Designing a nanobody against acyl carrier protein

The target is acyl carrier protein from Cyanidium caldarium.

Target sequence: MVTKEEILKKVQSIVSEQLGISKEQVLVDSHFTNDLGADSLDNVELVMAIEEEFNIVISDIDAEKISNVREAVEFIIDKINNKANA

Starting nanobody, numbered sequentially rather than by an antibody scheme: EVQLQESGGGLVQAGGSLRLSCAASGSTSSPVIMGWYRQAPGKQREVVAVISSLRRTYYVDSVKGRFTISRDNAKNTVYLQMNSLKPEDTAVYYCNVKLTYSRDSREWGKGTLVTVSS

This is the structural model for those sequences.
Amino acid sequence: MVTKEEILKKVQSIVSEQLGISKEQVLVDSHFTNDLGADSLDNVELVMAIEEEFNIVISDIDAEKISNVREAVEFIIDKINNKANA
Amino acid sequence: EVQLQESGGGLVQAGGSLRLSCAASGSTSSPVIMGWYRQAPGKQREVVAVISSLRRTYYVDSVKGRFTISRDNAKNTVYLQMNSLKPEDTAVYYCNVKLTYSRDSREWGKGTLVTVSS
């Protein structure tokens, strides 16, 4: 049973560790590039860390749409729900 | 400390193929991410392809369908098969690994030159 709050905490931890910033700086609407200083490499690797943490697949098209924590959480919830609904 | 040993670069005609290899040795047992990056003269280094320990892959759009990244987790070796090469692929190609998902865990190879002549 994975809640939105649990997903949010995990995503915030991933972002904090990958970007070398405090968890308090990682807000739901923080833009990875504009607010948190992620470059293109950081963004690719954030996607891979999310894939491994949640055991989901993120297409290249979907990866380009994920630019902040809220978008990542929403995508993860959608993917997990699709697996669970099977 | 991880040591990266790249091979496979060289001069090739447009439409040709090359295969790059990079073995990671030292204290690491299994990097979480391995990849290839390139830097053309006067340009910033850009990602070409990366592969996770689960063998999930990403490619920059300009190489999709032409390049294939793979890895051998037992040997901590990453490969880049480059097919249908174009002059715009000319660059120094760098092997890269991350030991953890932390930014500070990144290690770079020395680079290997790939030149694609028209």
């Amino acid at each position: 049973m994975v809640t939105k709050e649990e997903i949010l905490k995990k995503v915030q931890s991933i972002v904090s560790e990958q970007l070398g910033i405090s968890k308090e700086q990682v807000l739901v609407d923080s833009h990875f590039t504009n607010d948190l200083g992620a470059d293109s490499l950081d963004n690719v690797e954030l996607v891979m860390a999310i894939e491994e943490e949640f055991n989901i697949v993120i297409s290249d098209i979907d990866a380009e749409k994920i630019s902040n924590v809220r978008e990542a959480v929403e995508f993860i919830i959608d993917k997990i729900n699709n697996k669970a609904n099977a | 400390e991880v040591q990266l040993q790249e091979s496979g670069g060289g001069l090739v005609q447009a439409g040709g193929s090359l295969r790059l290899s990079c073995a990671a040795s030292g204290s690491t047992s299994s990097p979480v991410i391995m990849g290839w990056y390139r830097q053309a003269p006067g340009k910033q280094r850009e990602v070409v392809a990366v592969i996770s320990s689960l063998r999930r892959t990403y490619y920059v759009d300009s190489v999709k369908g032409r390049f294939t990244i793979s890895r051998d987790n037992a040997k901590n070796t990453v490969y880049l098969q480059m097919n249908s090469l174009k002059p715009e692929d000319t660059a120094v190609y760098y092997c890269n690994v991350k030991l953890t998902y932390s930014r500070d865990s990144r290690e770079w190879g020395k680079g290997t030159l790939v030149t694609v002549s028209s």

All structures and binding outcomes here are computed predictions, not experimental measurements.

1. The first mutant carries p.Tyr58Thr in the nanobody's CDR2 loop, where the tyrosine rests against target Val44. It is predicted to bind more weakly than the starting design, which remains the incumbent, the best design so far. No reliable binding pose emerges. Threonine is probably too short to cover the hydrophobic surface that the ring reaches.

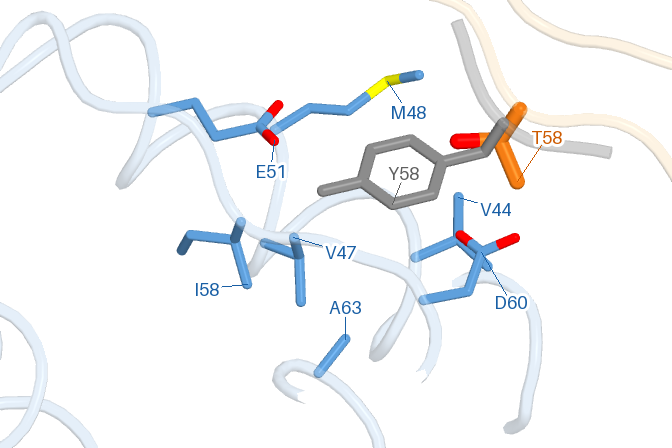
The p.Tyr58Thr site, with the old side chain in gray, the new one in orange and target residues, including Val44, Val47 and Met48, in blue. Throughout, dashed lines are the polar contacts of just the one model drawn; a bond that most other predictions lack is treated as absent in the text.

2. The replacement p.Ser52Asp changes a CDR2 serine that lies against target Met48. The predicted effect is negative, and serine stays. The mutant cannot be placed on the target with confidence, but a carboxylate would plausibly be unwelcome beside a methionine on an already acidic surface.

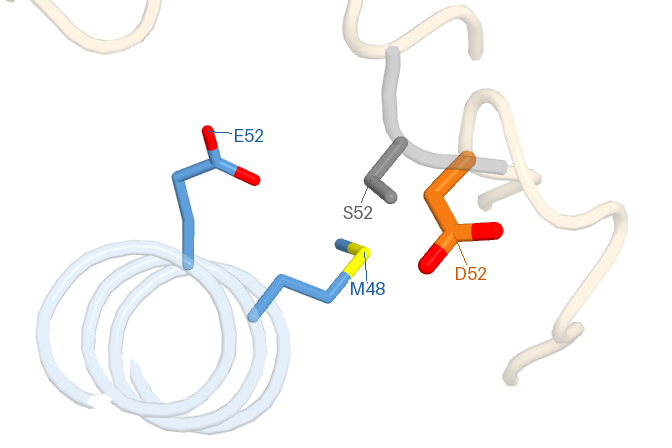
Close-up of p.Ser52Asp with target Met48 and Glu52.

3. At the base of CDR3, p.Asn96Tyr enlarges a residue that only grazes target Glu45. Predicted binding is about the same, so the incumbent stands. The tyrosine contacts target Leu41 and hydrogen-bonds to Glu45, while binder Val50 meets target Val44 and binder Arg106 forms a salt bridge with target Asp42. These added contacts do not explain the lack of a gain.

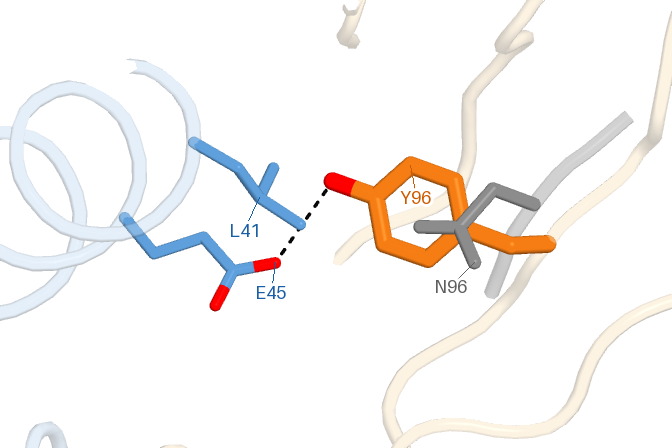
Close-up of p.Asn96Tyr with target Leu41 and Glu45.

4. In p.Lys98His, the outgoing CDR3 lysine lies along target Glu45 and forms a salt bridge with it. The replacement is predicted to be harmless, but brings no advantage and is not kept. Histidine hardly reaches the glutamate, which suggests that the lysine's salt bridge contributes little net binding in this design.

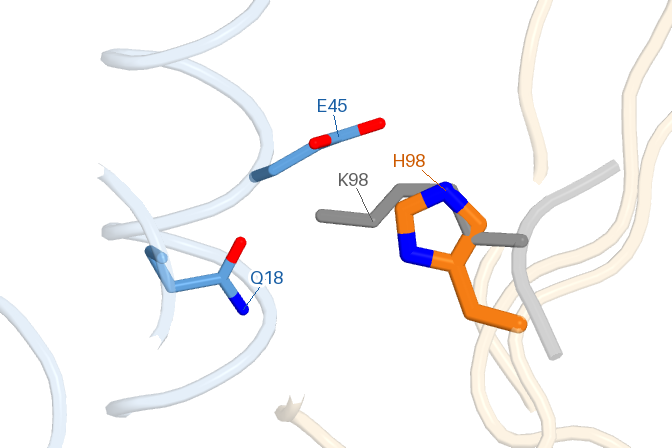
The p.Lys98His site beside target Gln18 and Glu45.

5. The CDR1 replacement p.Ile33Leu alters a side chain that sits against target Glu45 and Met48. The modelled interface neither improves nor deteriorates, and isoleucine is retained. Leucine touches the same residues, so either hydrophobic isomer seems able to fill this space.

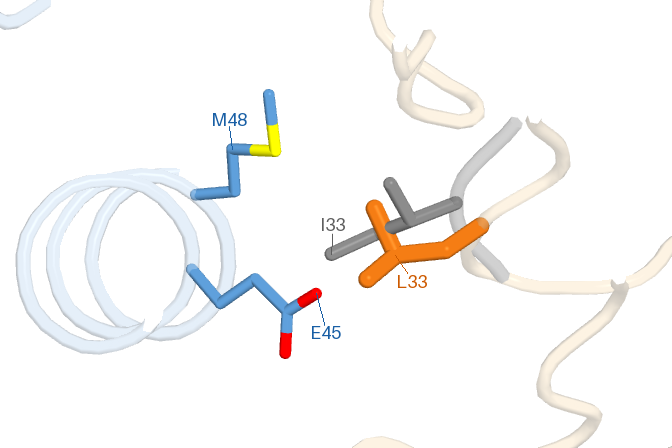
Close-up of p.Ile33Leu with target Glu45 and Met48.

6. With p.Leu54Gly, CDR2 gives up a side chain that lightly brushes target Glu52. The predicted effect is neutral, leaving the incumbent in place. Glycine makes no lasting contact with the target, and the leucine's contact is probably too marginal here to be missed.

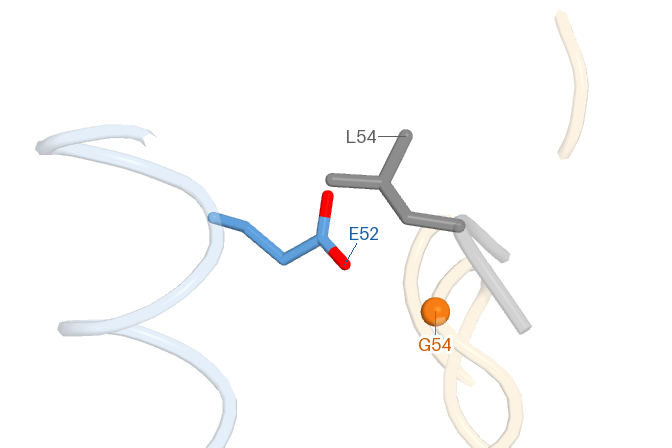
The p.Leu54Gly site beside target Glu52.

7. The mutant p.Arg56Ile changes a CDR2 arginine that leans on target Glu51. This is predicted to destabilize the complex, so arginine remains. The pose is too uncertain for new contacts to be assigned. A short, branched hydrocarbon presumably suits this acidic neighborhood less well than a long, positively charged side chain.

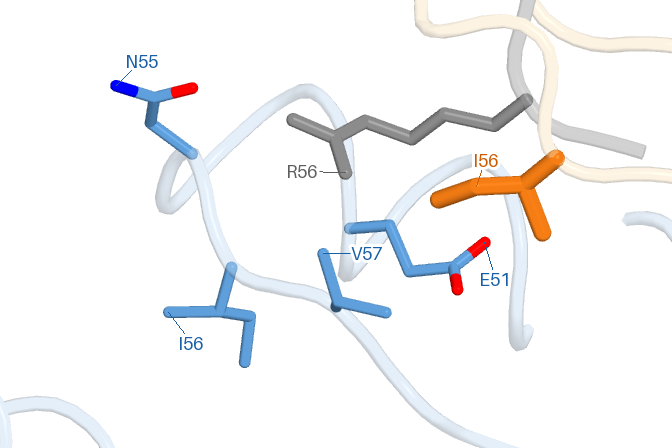
Close-up of p.Arg56Ile with target Glu51, Asn55, Ile56 and Val57.

8. In CDR3, p.Tyr101Glu replaces a ring that covers target Met48, Ala49 and Glu52 and hydrogen-bonds to that glutamate. The replacement is predicted to be harmful and is dropped. No dependable pose is found. The likely cost is twofold: nonpolar surface loses its cover, and a negative charge arrives near target Glu52.

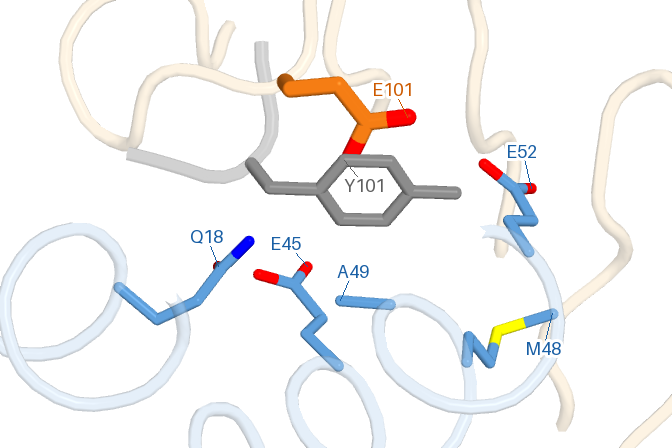
The p.Tyr101Glu site with target residues including Met48, Ala49 and Glu52.

9. The double mutant p.Ser53Arg/p.Asp104Asn changes a CDR2 serine that hydrogen-bonds to target Glu52 and a CDR3 aspartate with no persistent target contact. It is predicted to bind more tightly and becomes the incumbent. Binder Arg53 forms a salt bridge with target Glu52, while binder Asn104 still has no regular partner. Both replacements make the nanobody more positive, which may suit an acidic target, but neither is tested alone and so neither can take the credit.

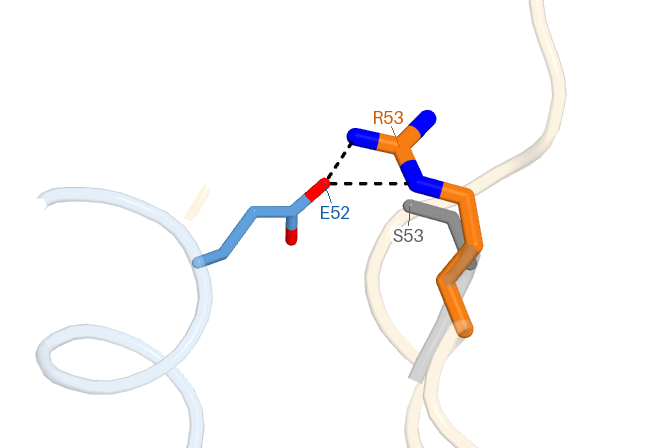
Close-up of p.Ser53Arg with target Glu52.

10. Two CDR2 positions change in p.Leu54Phe/p.Tyr58Asn. In the new incumbent, the leucine touches target Glu51 and the tyrosine spans target Ser40, Leu41 and Val44. The modelled interface deteriorates, and neither replacement is kept. The phenylalanine contacts target Glu52, the asparagine retains only Val44, and binder Tyr101 gains contact with target Gln18. Loss of the ring at binder position 58 is a plausible cause, given the first mutant, although the two effects cannot be separated.

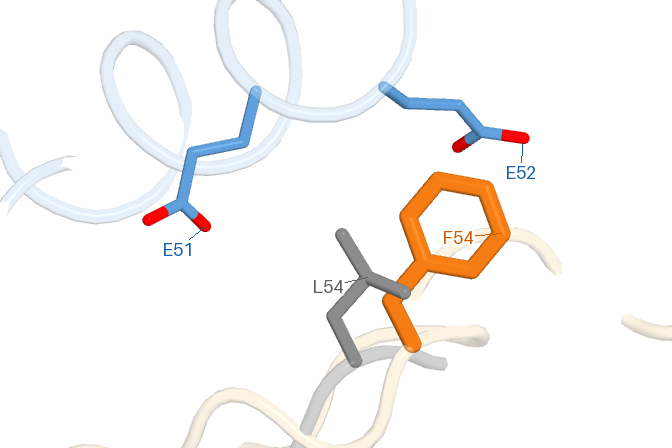
The p.Leu54Phe site beside target Glu51 and Glu52.

11. The replacement p.Arg103Gln falls in CDR3. The arginine makes a backbone-to-backbone hydrogen bond with target Glu17, bonds to the backbone of target Gln18 and Leu19, and rests on Leu19. The predicted effect is positive, and the mutant takes over as incumbent. Glutamine keeps only a hydrogen bond to the Gln18 backbone. With interactions lost and a positive charge removed, the contacts offer no clear reason for the gain.

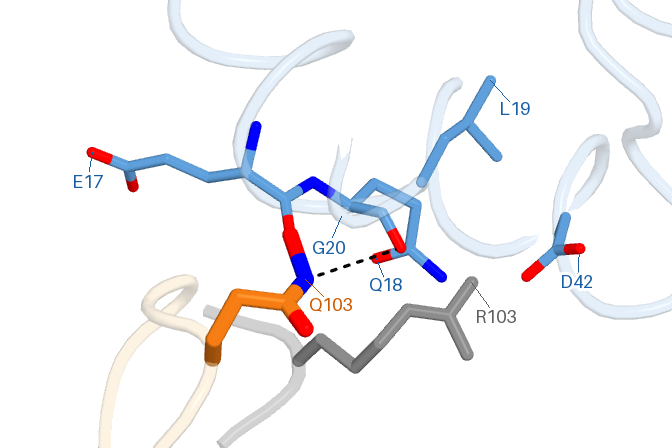
Close-up of p.Arg103Gln with target residues including Glu17, Gln18 and Leu19.

12. In CDR1, p.Thr28Ser trims a methyl group from a residue that has no regular contact with the target. Predicted binding is essentially unchanged, and threonine stays. Serine also makes no such contact, as expected of a position outside the interface.

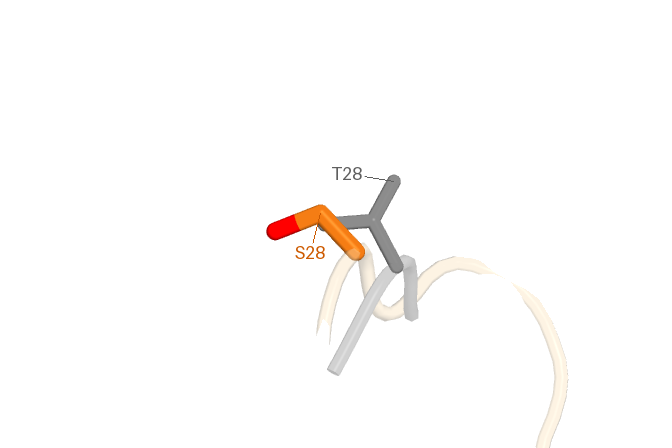
The p.Thr28Ser site, with no target residue near enough to be drawn.

13. The mutant p.Lys98Arg changes the CDR3 lysine, which in the incumbent hydrogen-bonds to target Gln18. It is predicted to bind far more tightly, and the arginine is carried forward. Binder Arg98 holds Gln18 while also forming a salt bridge with target Glu45. In addition, binder Asn104 now lies against target Glu17, bonds to it through its own backbone, and hydrogen-bonds to the Gln18 backbone. Arginine's broad guanidinium group may link two target helices and settle CDR3 in a way that lysine and histidine do not.

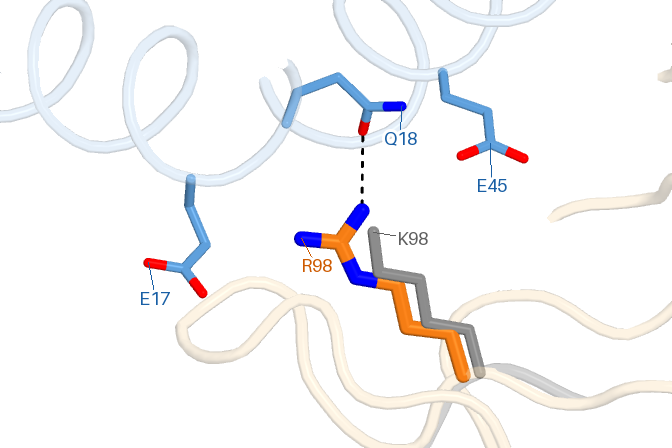
Close-up of p.Lys98Arg with target Glu17, Gln18 and Glu45.

14. Next comes p.Arg56Asn in CDR2. This arginine now runs along target Val47, Met48 and Glu51, forms salt bridges with Glu51 and Asp60, and hydrogen-bonds to the backbone of target Ile58. The replacement is predicted to destabilize the complex severely and is rejected. Asparagine offers just a hydrogen bond to Glu51, and binder Tyr58 loses contact with target Ser40. As with isoleucine, the likely problem is a lack of both reach and charge.

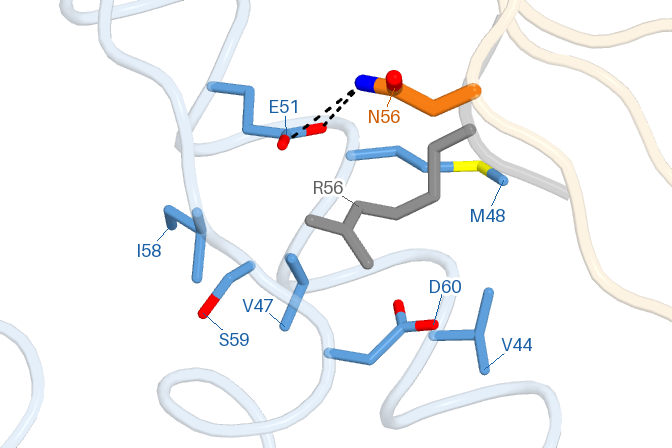
The p.Arg56Asn site with target residues including Val47, Met48, Glu51, Ile58 and Asp60.

15. The replacement p.Tyr101Glu is now made in the current incumbent, where the ring lies across target Met48, Ala49 and Glu52. The mutant is predicted to bind much more weakly, so tyrosine stays. Once again there is no trustworthy pose. The gains elsewhere apparently cannot offset an acid placed on this partly nonpolar, partly acidic patch.

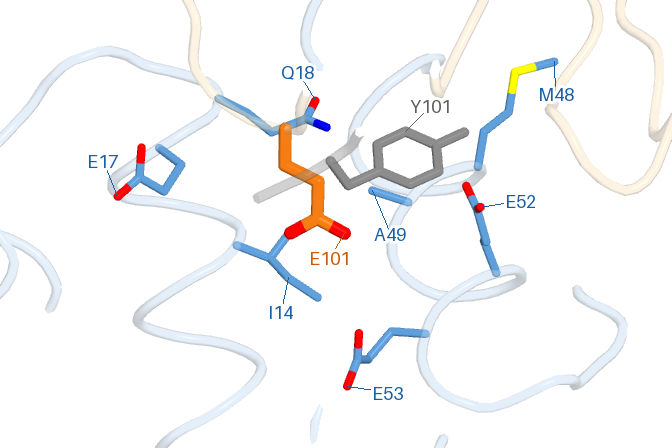
Close-up of p.Tyr101Glu with target residues including Met48, Ala49, Glu52 and Glu53.

16. At the start of CDR2, p.Ile51Leu alters a residue in only glancing contact with target Met48. The predicted effect is strongly negative, and the incumbent is unchanged. Leucine has no stable target contact, but so small a loss does not account for so large an effect. One possibility is that the β-branched isoleucine supports the shape of CDR2 from within.

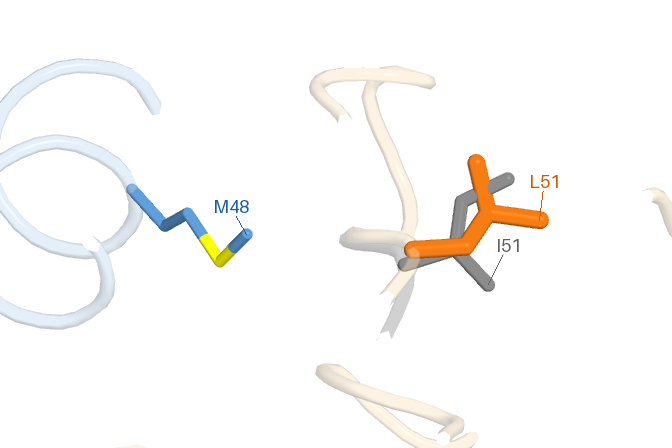
The p.Ile51Leu site beside target Met48.

17. With p.Tyr101His, a different ring replaces the CDR3 tyrosine that covers target Met48, Ala49 and Glu52. The modelled interface deteriorates sharply, and the mutant is set aside. Histidine still touches Ala49 and Glu52 but misses Met48. Binder Asn104 loses its packing and backbone bond with target Glu17 and its bond to the target Gln18 backbone, which binder Gln103 now engages. The smaller, more polar ring probably covers the methionine poorly and lets the loop shift.

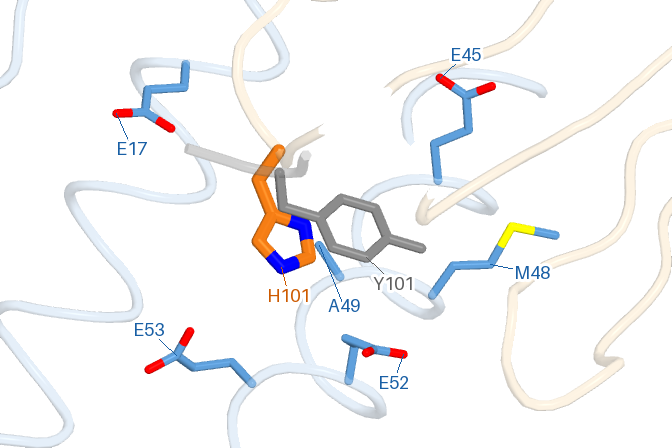
Close-up of p.Tyr101His with target residues including Glu17, Met48, Ala49 and Glu52.

The best design overall is mutant 13, which carries p.Ser53Arg/p.Lys98Arg/p.Arg103Gln/p.Asp104Asn. It is predicted to bind far more tightly than the starting nanobody, and its interface is modelled with confidence.

Final sequence: EVQLQESGGGLVQAGGSLRLSCAASGSTSSPVIMGWYRQAPGKQREVVAVISRLRRTYYVDSVKGRFTISRDNAKNTVYLQMNSLKPEDTAVYYCNVRLTYSQNSREWGKGTLVTVSS

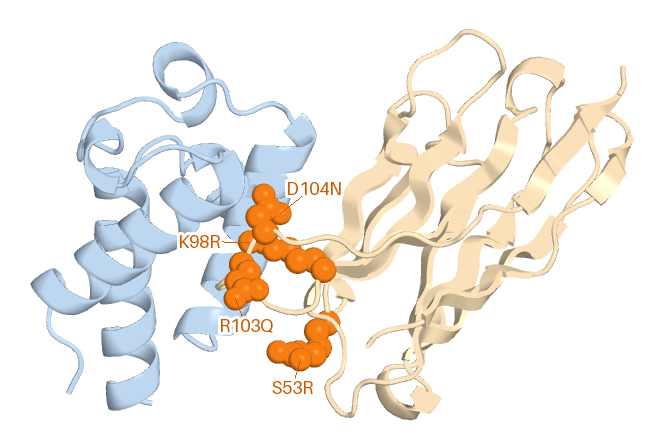
The whole final complex, with the target in pale blue, the nanobody in pale orange and the side chains that differ from the start as orange spheres.

For this target, the predictions favor a binder that covers the hydrophobic face of a helix and meets the surrounding acids with long, basic side chains. Tyrosine is preferred at binder position 58, over target Leu41 and Val44, and at position 101, over target Met48 and Ala49. Binder Ile33, for which leucine also serves, and Ser52 add to the cover on Met48, while binder Val47 and Val50 meet target Leu41.

Around that face, the predictions favor arginine at binder position 56, reaching target Glu51 and Asp60, and at position 98, joining target Gln18 and Glu45. Binder Arg53 pairs with target Glu52 and is favored together with Asn104, which ends up bonding to target Glu17 and Gln18. Binder Arg106 also pairs with target Glu45. Placement appears to matter more than total charge, since glutamine is preferred to arginine at binder position 103.

The predictions argue against acids at binder positions 52 and 101, against smaller side chains at 56, 58 and 101, and against leucine in place of Ile51, even though that residue scarcely meets the target.